Minibinder mutations against a bacterial NIPSNAP family containing protein

Target sequence: MYQLRIYKVNPEKREAFHDRFKNHAMRIMQKYEFSMVAMWESFTEHDLEFIYILDWPDIETMKIQWEAFLADQEWIDIKKKMDLDIGEPVLQVTDRILNPIEYSPISTIQVP

Starting binder: SYSALERIRLLDILVALIKPLQPVRARMKKVRDRMAENGDSEEDVEELSILNTIDNYLSRPIDFLQRIVPT

Folding the sequences together gives this model.
């Protein structure tokens, strides 16, 4: 099963967001066995969105690992420090479960 | 809409609510894994039903806070 994450990002904090995600979030996510499939950035008129897809074996594992990640003290400290220094760059989070469709050109995705 | 200090307080509350749910979900996974390997016993079905009820009640405030405090 796949999890779609859409972050609405404050454009004034774009660089800080990407630095935090690439240097900290991805590494800590890997500690909790997150399987990152792909990441994209999208600009609309007044919105900056960061979009990524995770692969999970099942919903129970997804919930357990997300809770472990959110409770990770290093991640908590990183978020608090950035919020105090410049404010939280992520304004809104959308979360959706995606199920593969057989006739899709890519119906299952293998991640190393 | 929230200040940095308010977001930090809400994050602390979110983490405090997550911690007691973690052993509940770990037990649910353990019971489900045993049922998948060995078949459904009456004891495992009953335990999973209780754990699901606990999880449903404990997860509601967590789900709410996750909408307010971006992760």
């Amino acid at each position: 099963m796949y999890q779609l994450r859409i972050y609405k990002v404050n454009p004034e904090k774009r660089e800080a967001f990407h630095d935090r995600f690439k240097n900290h979030a991805m590494r800590i996510m890997q500690k909790y066995e997150f399987s990152m499939v792909a990441m994209w950035e999208s600009f609309t008129e007044h919105d900056l969105e960061f979009i990524y897809i995770l692969d999970w074996p099942d919903i129970e594992t997804m919930k357990i690992q997300w809770e472990a990640f959110l409770a990770d003290q290093e991640w908590i400290d990183i978020k608090k420090k950035m919020d105090l220094d410049i404010g939280e760059p992520v304004l809104q989070v959308t979360d959706r479960i995606l199920n593969p469709i057989e006739y899709s050109p890519i119906s299952t995705i293998q991640v190393p | 809409s929230y200040s940095a200090l308010e977001r930090i307080r809400l994050l602390d509350i979110l983490v405090a609510l997550i911690k007691p749910l973690q052993p509940v979900r770990a037990r649910m996974k353990k019971v489900r894994d045993r049922m998948a390997e060995n078949g459904d016993s009456e004891e495992d079905v009953e335990e999973l039903s209780i754990l699901n009820t606990i999880d449903n009640y404990l997860s509601r405030p967590i789900d709410f806070l996750q909408r307010i405090v971006p992760t």

All structures and changes in binding described here are computational predictions, and none is confirmed by measurement.

Mutant 1. The parent, meaning the best design so far, is initially the starting binder, and it receives p.Leu11Ser/p.Lys29Trp in helix 1. Leu11 lies against target Lys79 and Lys80, while Lys29 touches target Ile64 and Glu60 and hydrogen-bonds to the latter through backbone. The pair seems strongly unfavorable to predicted binding, and the parent stays. The mutant cannot be placed reliably on the target. Serine removes nonpolar surface and tryptophan adds bulk, but their effects cannot be separated.

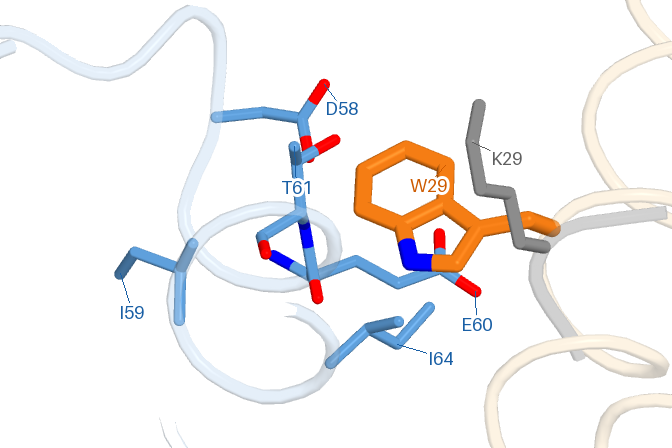
The p.Lys29Trp site near target Glu60, Thr61 and Ile64, with the mutant laid onto the parent's pose (old side chain gray, new one orange, target residues blue). These views use one predicted model apiece and draw its polar contacts as dashes; only those that persist from model to model count as bonds in the text.

Mutant 2. The mutation p.Pro70Trp alters a binder loop residue that rests on target Val90. Checked in silico, it looks like a wash and is not kept. Tryptophan leans on target Val93 instead, so one nonpolar contact may simply replace another.

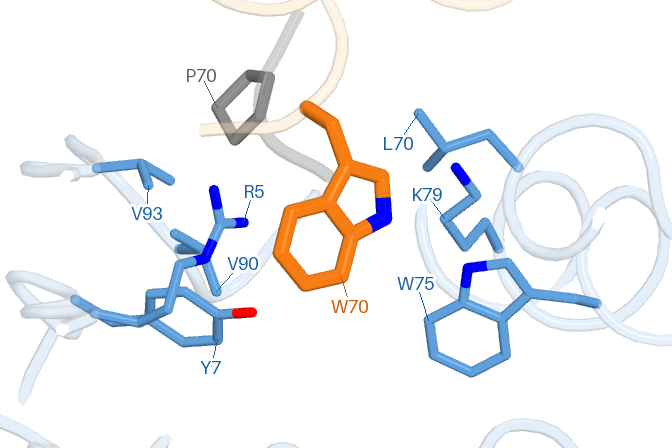
The p.Pro70Trp site with target residues including Tyr7, Val90 and Val93.

Mutant 3. In p.Leu11Met, the helix 1 leucine beside target Lys79 and Lys80 is changed alone. The predicted result is a gain in binding, and this mutant becomes the parent. Methionine keeps both lysines and also reaches target Ile76, probably because its longer, flexible chain fits along their nonpolar surfaces. Elsewhere, binder Thr71 gains a backbone hydrogen bond to target Trp75, and binder Pro70 leaves target Val90.

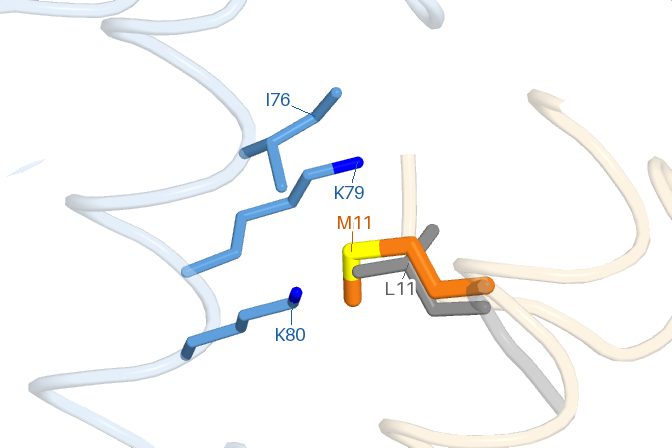
The p.Leu11Met site with target Ile76, Lys79 and Lys80.

Mutant 4. The mutation p.Arg25Leu replaces a helix 1 arginine that touches target Ile64 and forms a salt bridge with target Glu67. In this parent it appears highly unfavorable to modelled binding and is dropped. No dependable binding arrangement emerges. Leucine can offer nonpolar contact but cannot pair with a carboxylate, so the missing salt bridge is a likely cause.

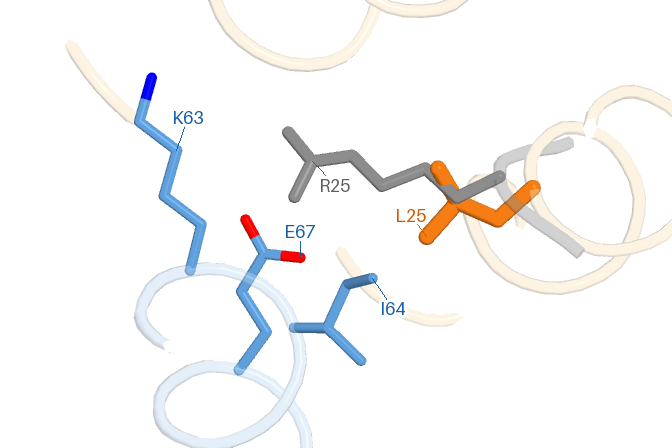
The p.Arg25Leu mutant laid onto the parent's pose, with target Lys63, Ile64 and Glu67.

Mutant 5. In binder helix 2, p.Ile62Phe changes a residue lying against target Glu67. By computation it looks like a major downgrade, so the parent stands. Its position on the target is uncertain. The rigid ring may not fit where isoleucine sits, either at the interface or within the binder.

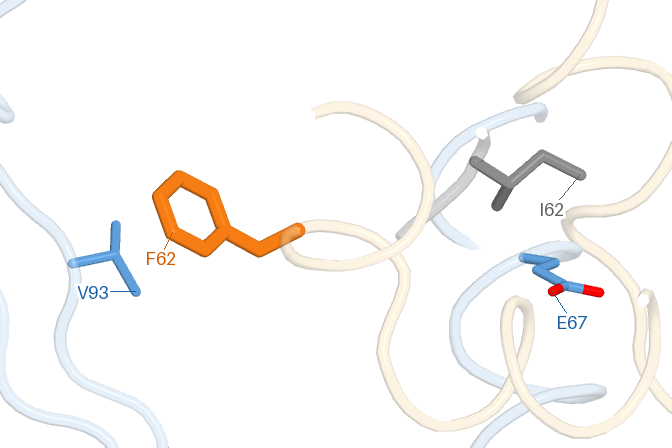
The p.Ile62Phe mutant superposed on the parent's pose, with target Glu67 and Val93.

Mutant 6. Binder Asp12, in helix 1, forms a salt bridge with target Lys80, and the mutation is p.Asp12Tyr. Predicted binding shows a large loss relative to the parent, which is retained. The model finds no convincing complex. Tyrosine is bulky and neutral, so it presumably deprives the lysine of a useful charge partner.

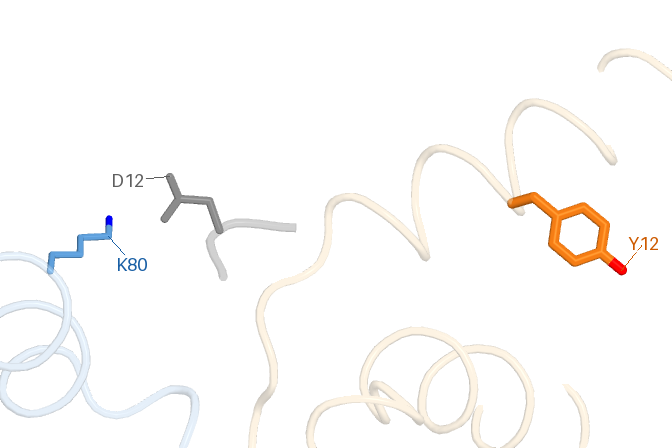
The p.Asp12Tyr mutant laid onto the parent's pose beside target Lys80.

Mutant 7. The mutation p.Ile8Trp affects a helix 1 residue nestled against target Lys80 and Leu84. It seems very unfavorable to computed binding and is discarded. Tryptophan touches target Lys79, Lys80 and Asp83 and hydrogen-bonds to Asp83, but gives up Leu84. Binder Ala4, Arg7 and Met11 also lose their packing against target Asp83, Glu88 and Lys79, respectively. The large ring probably displaces its neighbors, showing how a new hydrogen bond can accompany a poorer overall fit.

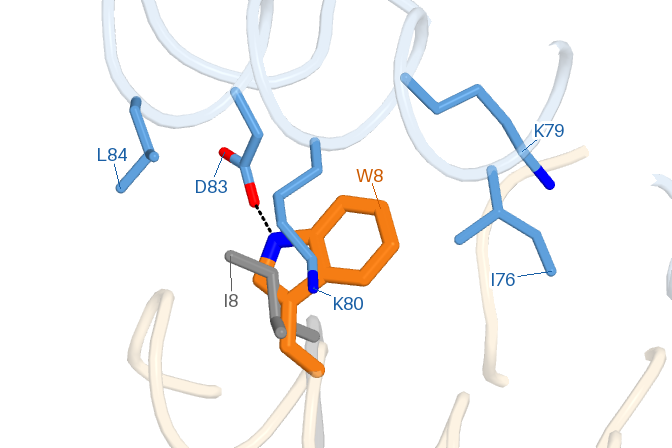
The p.Ile8Trp site with target Ile76, Lys79, Lys80, Asp83 and Leu84.

Mutant 8. With p.Ile18Leu, a helix 1 residue touching target Glu67 is exchanged for its isomer. In silico this looks like a severe downgrade, and the parent is unchanged. The mutant has no trustworthy placement. Since size and polarity are essentially the same, branching may matter here, although the contacts do not explain so large an effect.

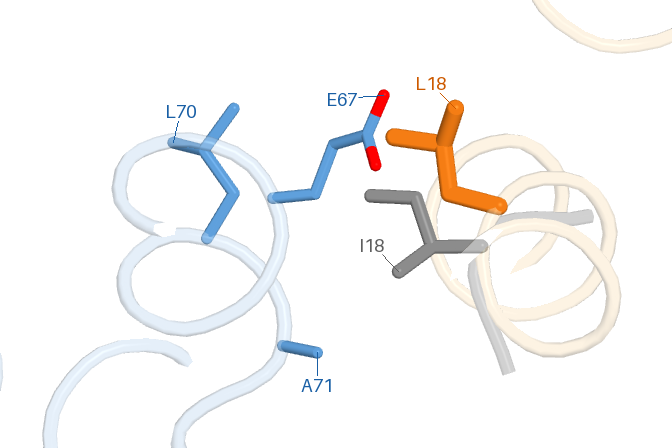
The p.Ile18Leu mutant superposed on the parent's pose, with target Glu67, Leu70 and Ala71.

Mutant 9. The mutation p.Ala26Ile falls at a helix 1 position with no consistent target contact. The computed result is a gain over the parent, and Ile26 is carried forward. Isoleucine makes no consistent contact either, but the adjacent Arg25 now lies against target Glu67 and also approaches the like-charged target Lys63. The benefit may be indirect, through the seating of the helix; the contacts leave this open.

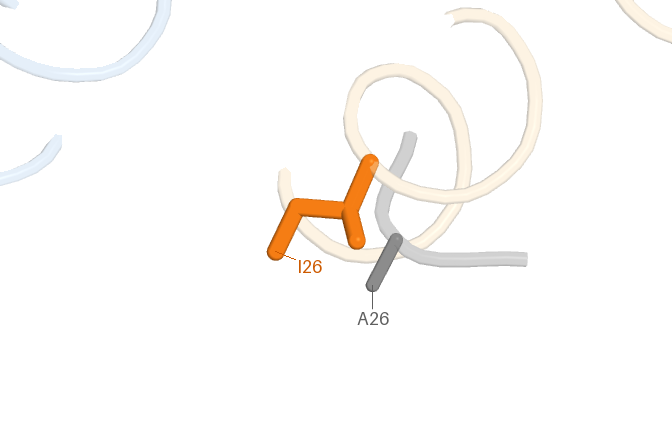
The p.Ala26Ile site, with no target residue near enough to be drawn.

Mutant 10. Binder Arg25 now lies along target Lys63, Ile64 and Glu67, keeping its salt bridge to Glu67, and the mutation is p.Arg25Glu. The charge reversal is predicted to be strongly unfavorable to binding and is not adopted. No reliable complex is obtained. Glutamate could in principle pair with Lys63, but replacing attraction to Glu67 with repulsion probably matters more.

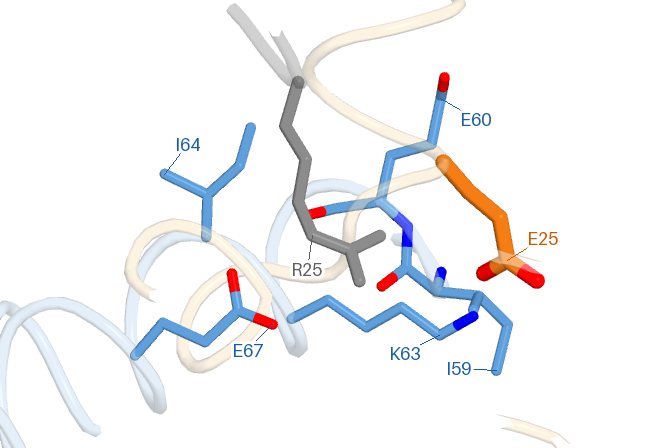
The p.Arg25Glu mutant laid onto the parent's pose, with target Glu60, Lys63, Ile64 and Glu67.

Mutant 11. The mutation p.Arg25Leu returns, now in the parent containing Ile26, where the arginine has the contacts just described. Checked computationally, it looks like a downgrade, milder than before, and the parent stays. Leucine retains target Lys63 and Ile64 but loses Glu67. Binder Ile26 reaches target Ile64, binder Asp55 forms a salt bridge with target Lys63, and binder Pro70 regains target Val90. However, binder Pro70 and Thr71 lose backbone hydrogen bonds to target Lys79 and Trp75. The new contacts apparently cannot make up for these losses and the missing Glu67 bridge.

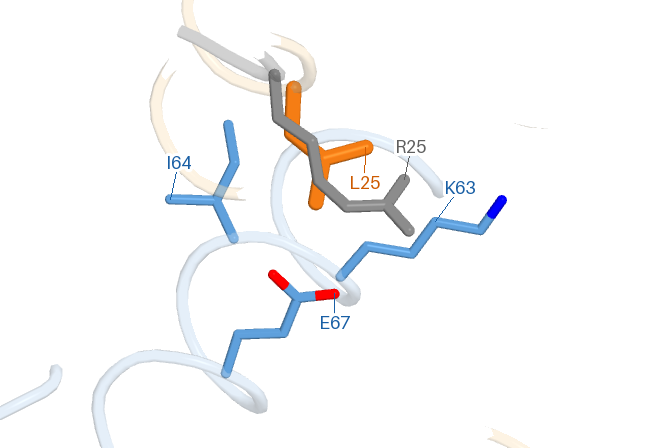
The p.Arg25Leu site with target Lys63, Ile64 and Glu67.

Mutant 12. In p.Lys29Asn, the helix 1 lysine resting on target Ile64 is replaced. The predicted result is a loss of binding relative to the parent, so lysine remains. Asparagine has no lasting contact with the target. It is probably too short and polar to stand in for the hydrocarbon stem of lysine.

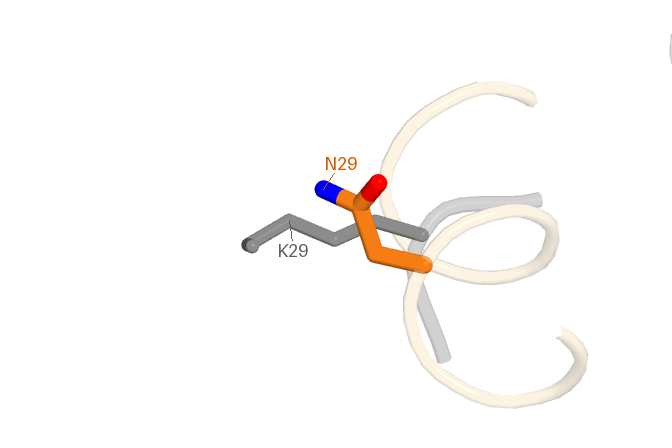
The p.Lys29Asn site, with the parent laid onto the mutant's pose and no target residue close enough to be drawn.

Mutant 13. The pair p.Gln22Ile/p.Leu65Ile involves both helices. Gln22, in helix 1, only grazes target Glu67, Ala68 and Ala71, and Leu65, in helix 2, has no regular target contact. Together the mutations seem favorable to predicted binding, and both enter the parent. Ile22 settles against target Glu67, while Ile65 stays off the target. Binder Leu21, Ile26 and Lys29 gain contacts with target Glu67, Ile64 and Glu60, respectively, although binder Arg7, Gln66 and Pro70 give up interactions. Closer seating of the middle of helix 1 is a plausible reason, but neither mutation can be credited alone.

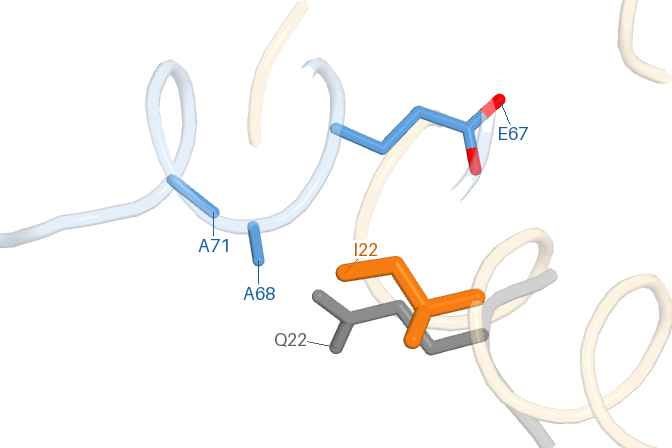
The p.Gln22Ile site with target Glu67, Ala68 and Ala71.

Mutant 14. The mutation p.Leu21Tyr changes a helix 1 residue lying against target Glu67. In silico it looks like a downgrade and is set aside. Tyrosine still touches Glu67, without a hydrogen bond. Binder Ile18 shifts from target Leu70 to Ala71, and binder Ile22 and Gln66 reach target Ala68 and Leu70. Binder Asp33 moves away from the like-charged target Glu60, but binder Thr71 loses a backbone hydrogen bond to target Arg5. These mixed changes give no clear explanation.

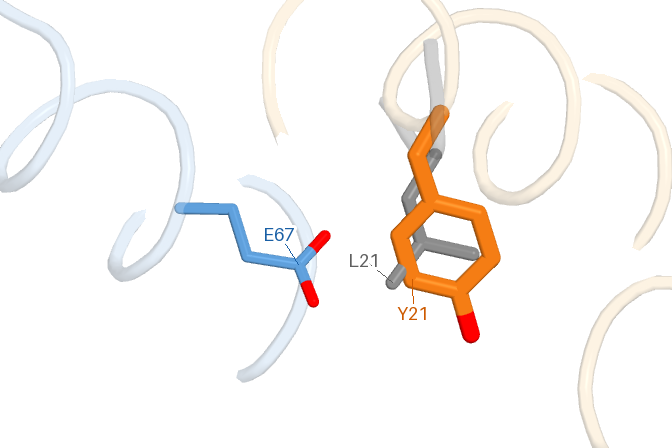
The p.Leu21Tyr site beside target Glu67.

Mutant 15. With p.Arg25Asp, the binder arginine that spans target Lys63 and Ile64 and bridges to Glu67 becomes a short acid. Modelled binding shows a large loss, and the parent is retained. The mutant cannot be positioned with any certainty. As with glutamate, the likely cause is a negative charge facing Glu67, here with even less reach toward Ile64.

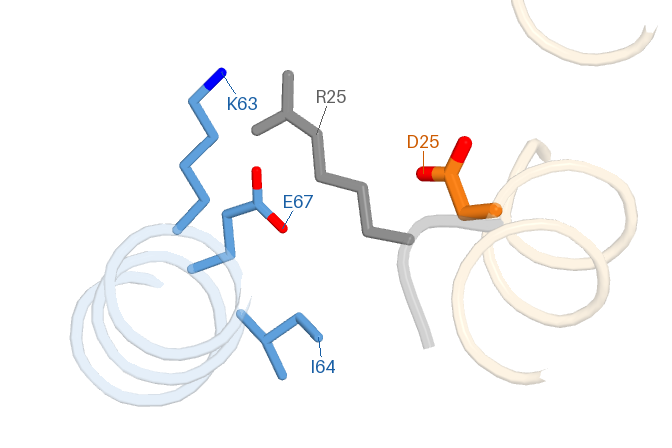
The p.Arg25Asp mutant superposed on the parent's pose, with target Lys63, Ile64 and Glu67.

Mutant 16. The mutation p.Leu21His revisits the binder leucine next to target Glu67. It seems favorable to predicted binding, and the mutant becomes the parent. Histidine both lies against Glu67 and hydrogen-bonds to it. Binder Ile18, Ile22 and Gln66 shift as they do with tyrosine, while binder Met11 and Lys19 lose touch with target Lys80 and Ala71. Since the gained packing is common to both rings, histidine's advantage probably lies in its smaller size and its bond to the carboxylate.

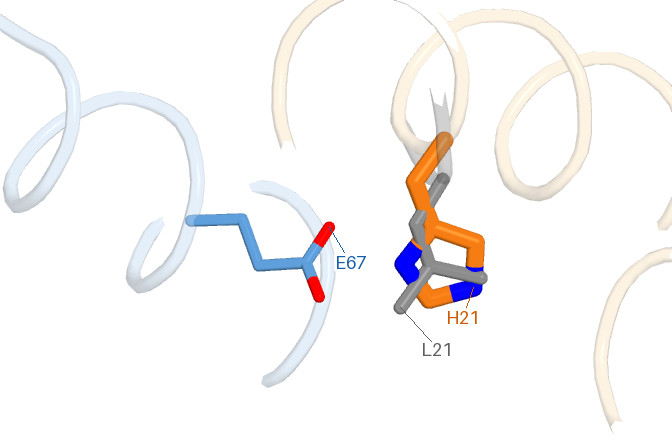
The p.Leu21His site beside target Glu67.

The best design overall carries p.Leu11Met/p.Leu21His/p.Gln22Ile/p.Ala26Ile/p.Leu65Ile. It is predicted to bind far better than the starting binder, and its interface is modelled with confidence.

Final binder: SYSALERIRLMDILVALIKPHIPVRIRMKKVRDRMAENGDSEEDVEELSILNTIDNYLSRPIDFIQRIVPT

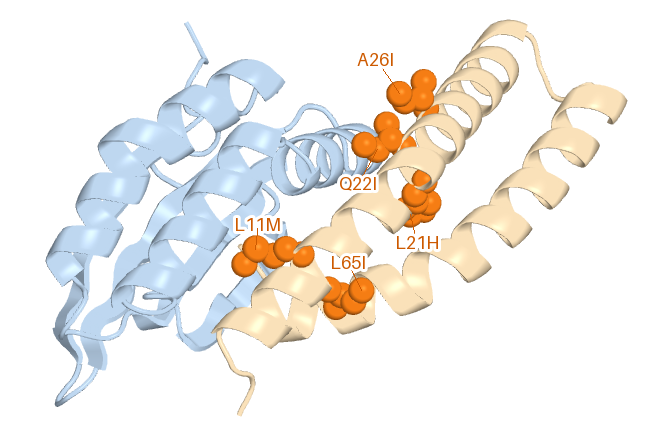
The whole final complex, with the target pale blue, the binder pale orange and the side chains that differ from the start as orange spheres.

For this target, the predictions favor a long binder helix laid across the helical surface from target Glu60 to Leu84. Target Glu67 is central. It is best served by a long, positive side chain at binder position 25 and a compact hydrogen-bonding ring at 21, with isoleucines at 18 and 22 alongside. Binder Asp12 supplies a negative partner for target Lys80. Binder Arg7 and Arg32 pair with target Asp83 and Glu60, though neither is tested by mutation.

Between the charge pairs, the predictions favor well-fitted nonpolar surfaces on the binder: Ile8 against target Lys80 and Leu84, flexible Met11 against target Ile76 and Lys79, and Ile26 and the long stem of Lys29 against target Ile64. The binder's tail adds contacts with target Tyr7, Val90 and Val93 and backbone hydrogen bonds to target Trp75 and Lys79, and position 70 tolerates tryptophan without predicted gain.

The changes to avoid, according to the predictions, are an acid or leucine at binder position 25, a short polar residue at 29, leucine at 18, and the bulky aromatics tried at 8, 12, 21 and 62.